Q: The target is an aminoglycoside phosphotransferase domain-containing protein from Helotiales: MSATLLPSYCCYGFFGAVDGTHLSHHLFYWPKYPVHVSGPFSNESDLIKGFAAKSRLNAEDNDRISYLANFYEEQLMVSLAVEGRAPVFTHCDLQRKNILVEEVQGTAKDEKDFRISLVDWESAGWYPVYWEYFVAFISLKWDDDWCSKFAQAVDAWPAEAGMMKIVYQDLWL

The starting minibinder is: MSEPRRLVDVDAVRDGDRLIITFTLEGADGPEDEVVLTPPAARDSDNRGEAAAVFIAALRRALAEAARR

The predicted pose of the binder on its target:
């Protein structure tokens, strides 16, 4: 449905910020934004190699060896870097505070309607197809139903979000 | 006509044949207190789970519009 009505794919196939620079989401952060960790990336395989590179850099900073980096390149690559998936435009921070609601006149005289606007596009860019869903998924709280409501507003990628949870936990810091 | 305000919460419930959408919005001068009600959808959905579908569709539309530069 959404693919035929509202195209959101980047037809050029790169992963990066709207101005063509590195991705701003924390998972892509490393001091001085080296391209092989932070992008921009020409394909999703290079993006996943960036996770492996960051995992190794983190481990080296802590006098450890990253066995997860090999797992990312050897096992996750096959499942996440699916051929034919173009980058999609992603907000990356769709919290309630970043959603504006405006009351507008409905179609009938006594009918009220609303319009939605989004703000705070600081982290926006061209991300993997699952990124908006993944970010919402890691924000789930058991005592707040907002994340469940919001997760329905994006295309669901539960398998990819589950796999990315491993990456998120590894690279958080 | 009102100014756009930041969302604090949204709830939707079916009341008979009507879908009632309630927004809690950040207030201009203090606590959030604005409520917006939507009449029953023209689609005549019978599912209670679709009470929030109008809000979700609007959010998807806003995402798609922002993708145009």
């Amino acid at each position: 449905m959404s693919a035929t009505l509202l195209p959101s794919y980047c037809c050029y196939g790169f992963f990066g910020a709207v101005d063509g620079t590195h991705l701003s989401h924390h998972l892509f952060y490393w001091p001085k934004y080296p391209v092989h960790v932070s992008g921009p990336f020409s394909n999703e395989s290079d993006l996943i190699k960036g996770f492996a590179a960051k995992s190794r850099l983190n481990a080296e900073d802590n006098d450890r060896i990253s066995y997860l980096a090999n797992f990312y390149e050897e096992q996750l690559m096959v499942s996440l870097a699916v051929e034919g998936r173009a980058p999609v435009f992603t907000h990356c921070d769709l919290q309630r505070k970043n959603i504006l609601v405006e009351e507008v006149q409905g179609t009938a005289k006594d009918e009220k309607d609303f319009r939605i606007s989004l703000v705070d596009w600081e982290s926006a860019g061209w991300y993997p197809v699952y990124w908006e869903y993944f970010v919402a998924f890691i924000s789930l709280k058991w005592d707040d139903d907002w994340c469940s409501k919001f997760a329905q507003a994006v295309d669901a990628w539960p398998a990819e979000a589950g796999m990315m949870k491993i990456v998120y936990q590894d690279l958080w810091l | 006509m009102s100014e756009p305000r930041r969302l604090v919460d949204v709830d939707a419930v079916r009341d008979g044949d009507r879908l009632i959408i309630t927004f809690t919005l950040e207030g201009a001068d203090g606590p959030e207190d604005e409520v917006v009600l939507t009449p029953p959808a023209a689609r005549d959905s019978d599912n209670r789970g679709e009470a929030a579908a109008v809000f979700i569709a609007a959010l998807r539309r806003a995402l798609a519009e922002a993708a145009r530069r």

All structures and outcomes here are computed predictions, not measurements.

Is P4->D + L63->Q predicted to raise, lower or preserve binding?

A: It lowers predicted binding sharply. In the starting binder, loop residue P4 rests against target L100 and E102, and helix residue L63 against target L94 and L118. Polar replacements may weaken both patches, but the design has no reliable pose, and neither edit is isolated.

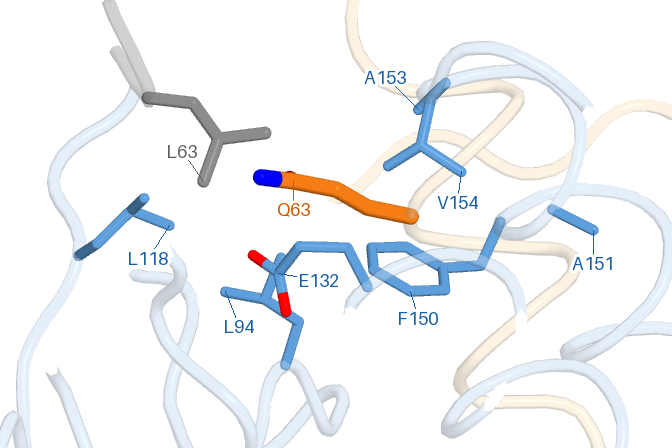
L63->Q overlaid on the earlier pose near target L94 and L118, with the old side chain gray, the new one orange and target residues blue. These views use one predicted model apiece and draw its polar contacts as dashes; some don't hold up in repeat predictions, and the text doesn't count them.

Q: Is L25->T + R61->I + A67->V expected to outperform the starting design?

A: No, it underperforms. Binder L25 originally touches target V101, binder A67 touches target F89, and binder R61 has no steady partner. Threonine may cover less hydrophobic surface, though the new contacts are too uncertain to tell.

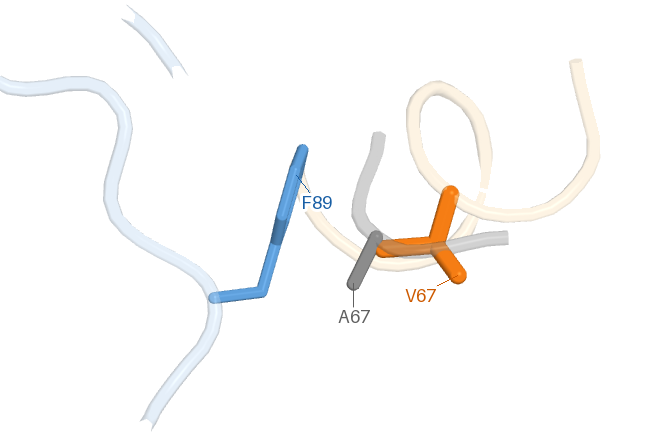
A67->V beside target F89.

Q: What does L25->Y alone do to predicted affinity?

A: It lowers it. No dependable pose emerges, but tyrosine's large, polar-tipped ring may fit poorly where the binder's second strand meets target V101.

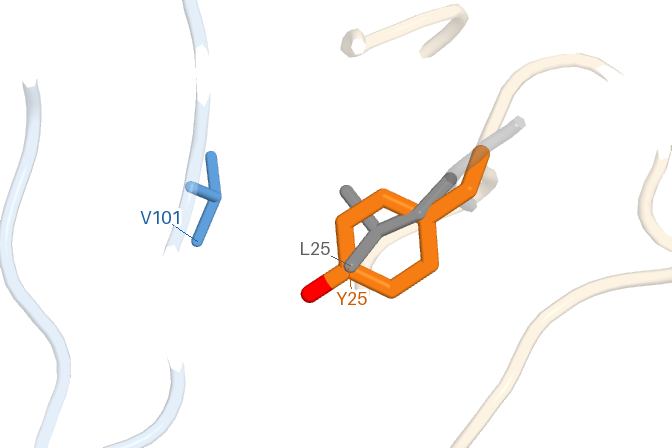
L25->Y beside target V101.

Q: Does R6->N + V54->M + R60->S raise, lower or preserve modelled binding?

A: It lowers it. Binder R6 normally hydrogen-bonds to the target backbone at K97, and binder R60 does so at Q152 and A153, while binder V54 meets target F114. Shorter replacements for the arginines may not reach, although this design cannot be placed reliably.

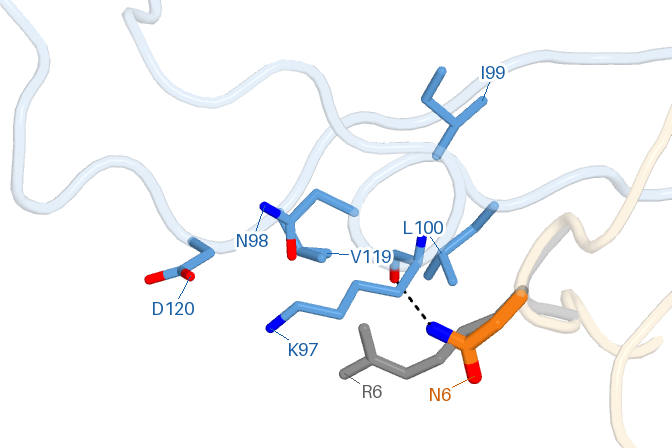
R6->N near target K97 and L100.

Q: Is L7->I + A62->Y + L63->E + R69->I predicted to beat the starting design?

A: No, it falls far short. Binder L7 originally nestles among target R96, I99, V101 and W146. Binder A62 and L63 share target L118, while binder R69 has no lasting contact. Altered branching, bulk or negative charge could each disturb the packing, but the resulting pose is uncertain.

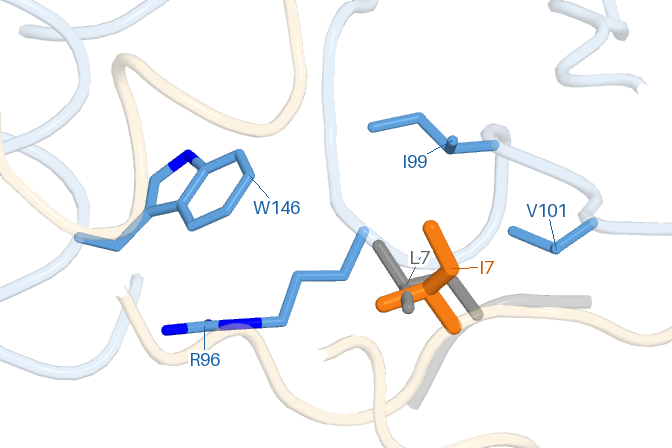
L7->I among target R96, I99, V101 and W146.

Q: What does R6->Q + R61->Y + R69->Y do to computed affinity?

A: It lowers it. Of these binder residues, only R6 steadily engages the target, at K97 and L100. A second setback involving this arginine suggests that it matters, though other edits accompany it and no trustworthy pose shows why.

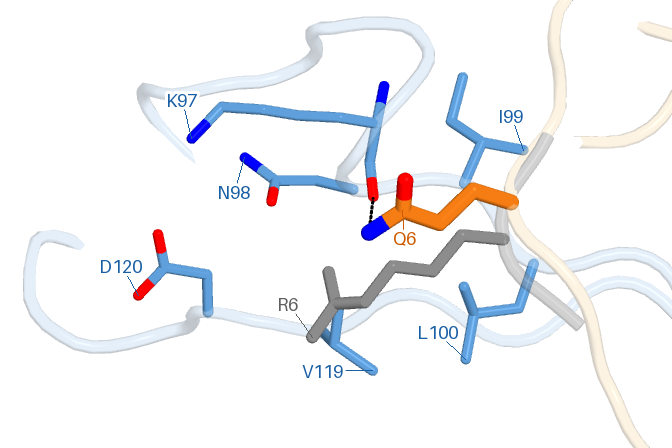
R6->Q near target K97 and L100.

Q: Is L37->V expected to raise, lower or preserve binding?

A: It raises predicted binding, and this becomes the best design so far. On the binder's third strand, leucine only grazes target K112, whereas valine settles against target K112, D113 and F114. Binder T38 gains a backbone hydrogen bond with target K112, although binder D9 loses its salt bridge to target K149. Valine favors strand geometry, which may help align the two backbones.

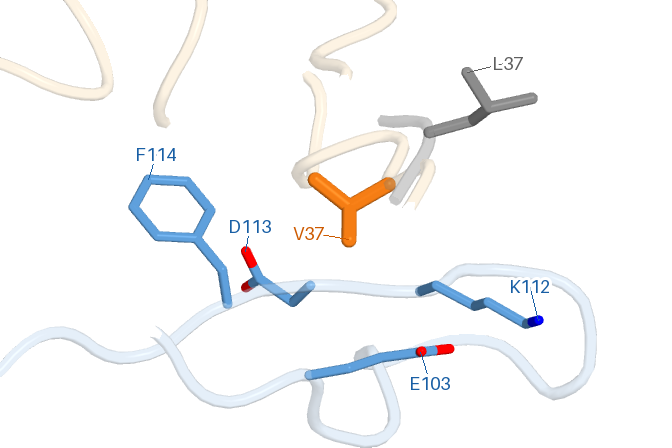
L37->V beside target K112, D113 and F114.

Q: With V37 kept, is R5->T + R60->A predicted to outperform the best design so far?

A: No, it does far worse. Binder position 5 keeps its backbone bond with target V101, but alanine at 60 loses the hydrogen bond to target A153. Binder V37 also loses target K112 and D113. The missing R60 side chain is a plausible cause, though it is not isolated.

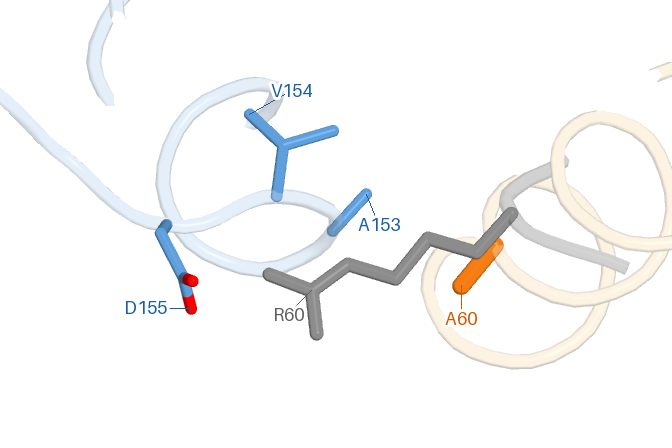
R60->A near target A153, V154 and D155.

Q: What does F23->K + V35->I + R48->K + R69->M do to modelled affinity?

A: It lowers it greatly. Beforehand, binder F23 lies against target V101 and F114, and binder V35 against target E103; the other two make little contact. Burying lysine's charge in that hydrophobic patch could be costly, but there is no reliable pose to confirm it.

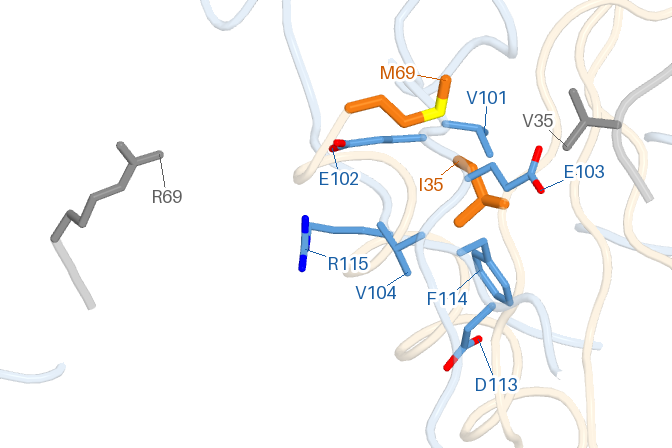
R69->M + V35->I overlaid on the earlier pose near target V101, E103 and F114.

Q: Does E50->D + A58->R raise, lower or preserve predicted binding?

A: It raises it, and both edits carry forward. Binder R58 retains alanine's contacts with target F114 and I116, adding a salt bridge to target D113 and a hydrogen bond to the F114 backbone. Arginine seems suited here because its hydrocarbon stem packs while its charged tip reaches polar partners. Binder D50 also hydrogen-bonds to target Q152, which glutamate only brushes, so either edit may contribute.

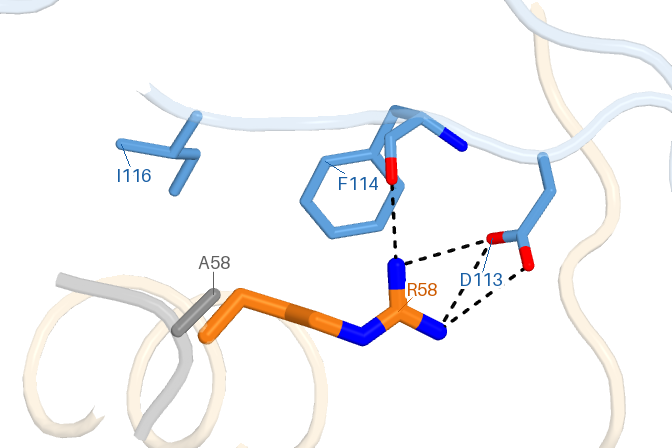
A58->R beside target D113, F114 and I116.

Q: Is P39->L + V54->P + I56->H + L63->R expected to outperform the best design so far?

A: Yes, it does, and all four edits stay. Binder R63 still touches target L94 and adds a salt bridge with target E132 and a hydrogen bond to the target's A153 backbone. Its positive charge may suit this spot better than the earlier glutamine or glutamate. Binder H56 gains a hydrogen bond to the target's K149 backbone. Binder P54 keeps contact with target F114, while binder L39 only skims it. No single edit can take the credit.

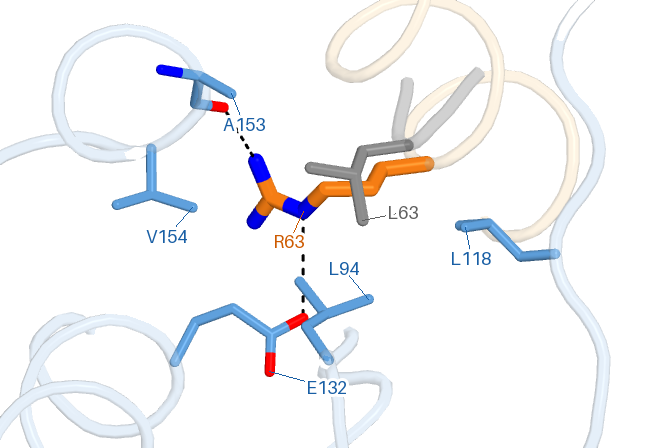
L63->R among target L94, E132 and A153.

Q: What does S2->F do to computed affinity?

A: Nothing meaningful, so serine stays. The binder gives up a hydrogen bond to the target's E103 backbone, and the ring hardly reaches target E102. That bond near the chain's end appears dispensable.

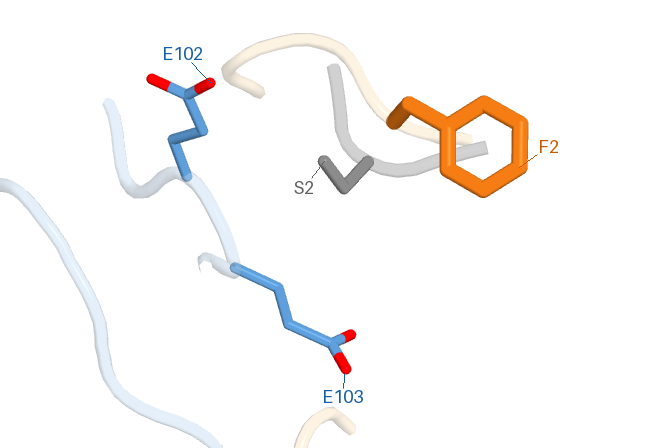
S2->F near target E102 and E103.

Q: Is L25->F predicted to raise, lower or preserve binding?

A: It lowers predicted binding sharply. The pose shifts: binder position 25 leaves target V101 and merely grazes target V18, while binder L7 loses target R96 and W146. Together with the threonine and tyrosine results, this suggests a site that fits leucine's size and shape.

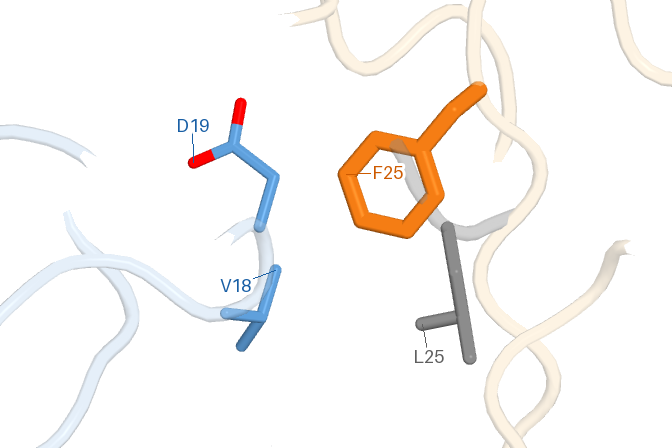
L25->F near target V18 and D19, with the old binder overlaid on the new pose.

Q: Is R5->F + L7->E + F23->Y + F55->W expected to beat the best design so far?

A: No, it does much worse. Before the edits, binder R5, L7 and F23 all engage target V101, and binder F55 sits against target I116 and W146. Added charge and larger rings may disrupt this hydrophobic center, but the new arrangement is unresolved.

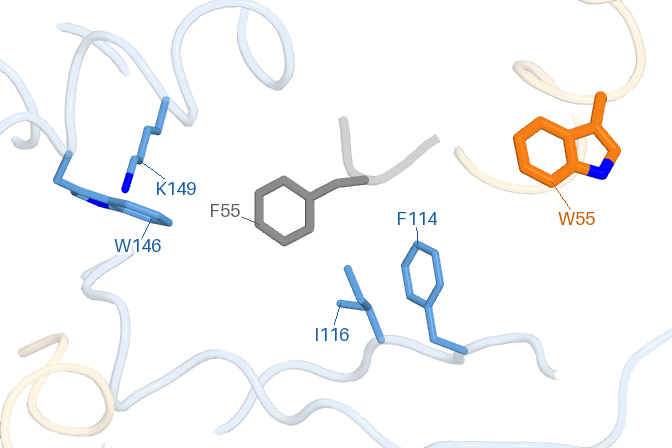
F55->W overlaid on the earlier pose near target I116 and W146.

Q: What does F23->W alone do to modelled affinity?

A: It lowers it greatly. Tryptophan still meets target V101 and F114, but binder P54 loses target F114 and binder L59 loses target I116. The larger ring may keep its own contacts while nudging the binder's helix away.

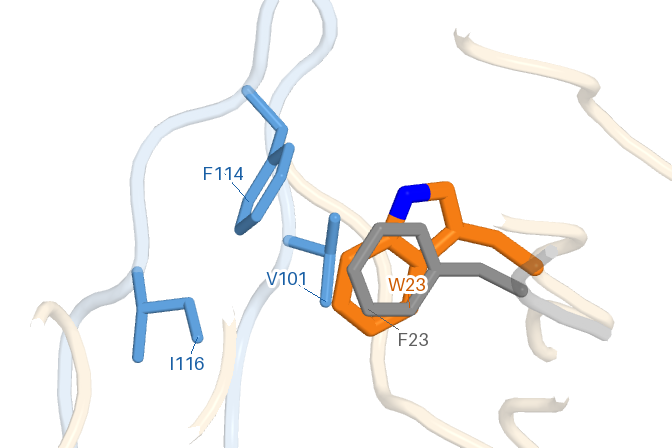
F23->W beside target V101, F114 and I116.

Q: Does R5->L + P54->W + R60->K + A66->Y raise, lower or preserve computed binding?

A: It lowers it steeply. Binder R60 hydrogen-bonds to the target backbone at Q152 and V154 and forms a salt bridge with target D155; lysine only brushes D155, suggesting that charge alone is insufficient. Binder position 54 also loses target F114. Binder L5 keeps its backbone bond and Y66 adds contact with target F89, apparently without compensating.

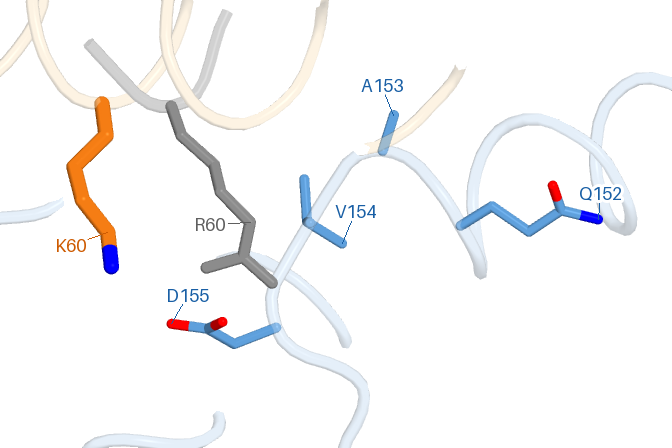
R60->K near target Q152, V154 and D155.

Q: Is P31->E + T38->S + A66->G predicted to outperform the best design so far?

A: Yes, it does, and all three edits stay. Binder position 31 has no steady contact either way, and position 38 still only skims target K112. Binder G66 loosens contact with target W121, while binder R63 gains packing against target L118. These small changes do not clearly explain the improvement.

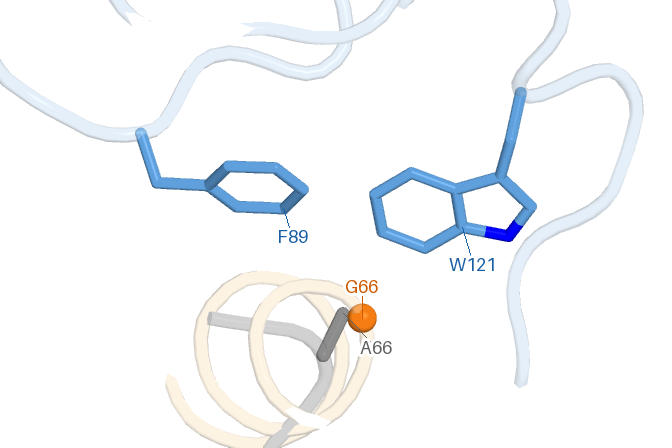
A66->G near target F89 and W121.

Q: Which design is best overall?

A: The one carrying P31->E + L37->V + T38->S + P39->L + E50->D + V54->P + I56->H + A58->R + L63->R + A66->G. It is predicted to bind far better than the start, with a confidently modelled interface.

Its sequence is: MSEPRRLVDVDAVRDGDRLIITFTLEGADGEEDEVVVSLPAARDSDNRGDAAAPFHARLRRARAEGARR

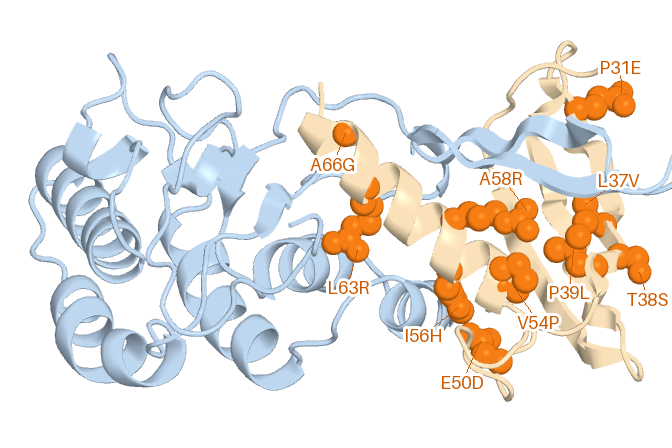
The final complex, with the target pale blue, the binder pale orange and side chains that differ from the start as orange spheres.

Q: What does this target want from a binder?

A: The predictions favor a closely fitted hydrophobic center, with binder L7, F23, L25 and F55 covering target V101, F114, I116 and W146. Binder positions 5 and 7 pair their backbones with target V101 and I99, and valine is preferred to leucine at binder position 37.

Around that center, they favor side chains that both pack and make polar bonds. Binder R58, R60 and R63 pair with target D113, D155 and E132, respectively, and binder R6 and H56 reach the target backbone, though support for these comes from combined edits.

The clearest things to avoid are aromatic rings at binder position 25 and tryptophan at 23. Less certainly, the predictions also disfavor charge at 7 or 23 and replacing the arginines at 6 or 60.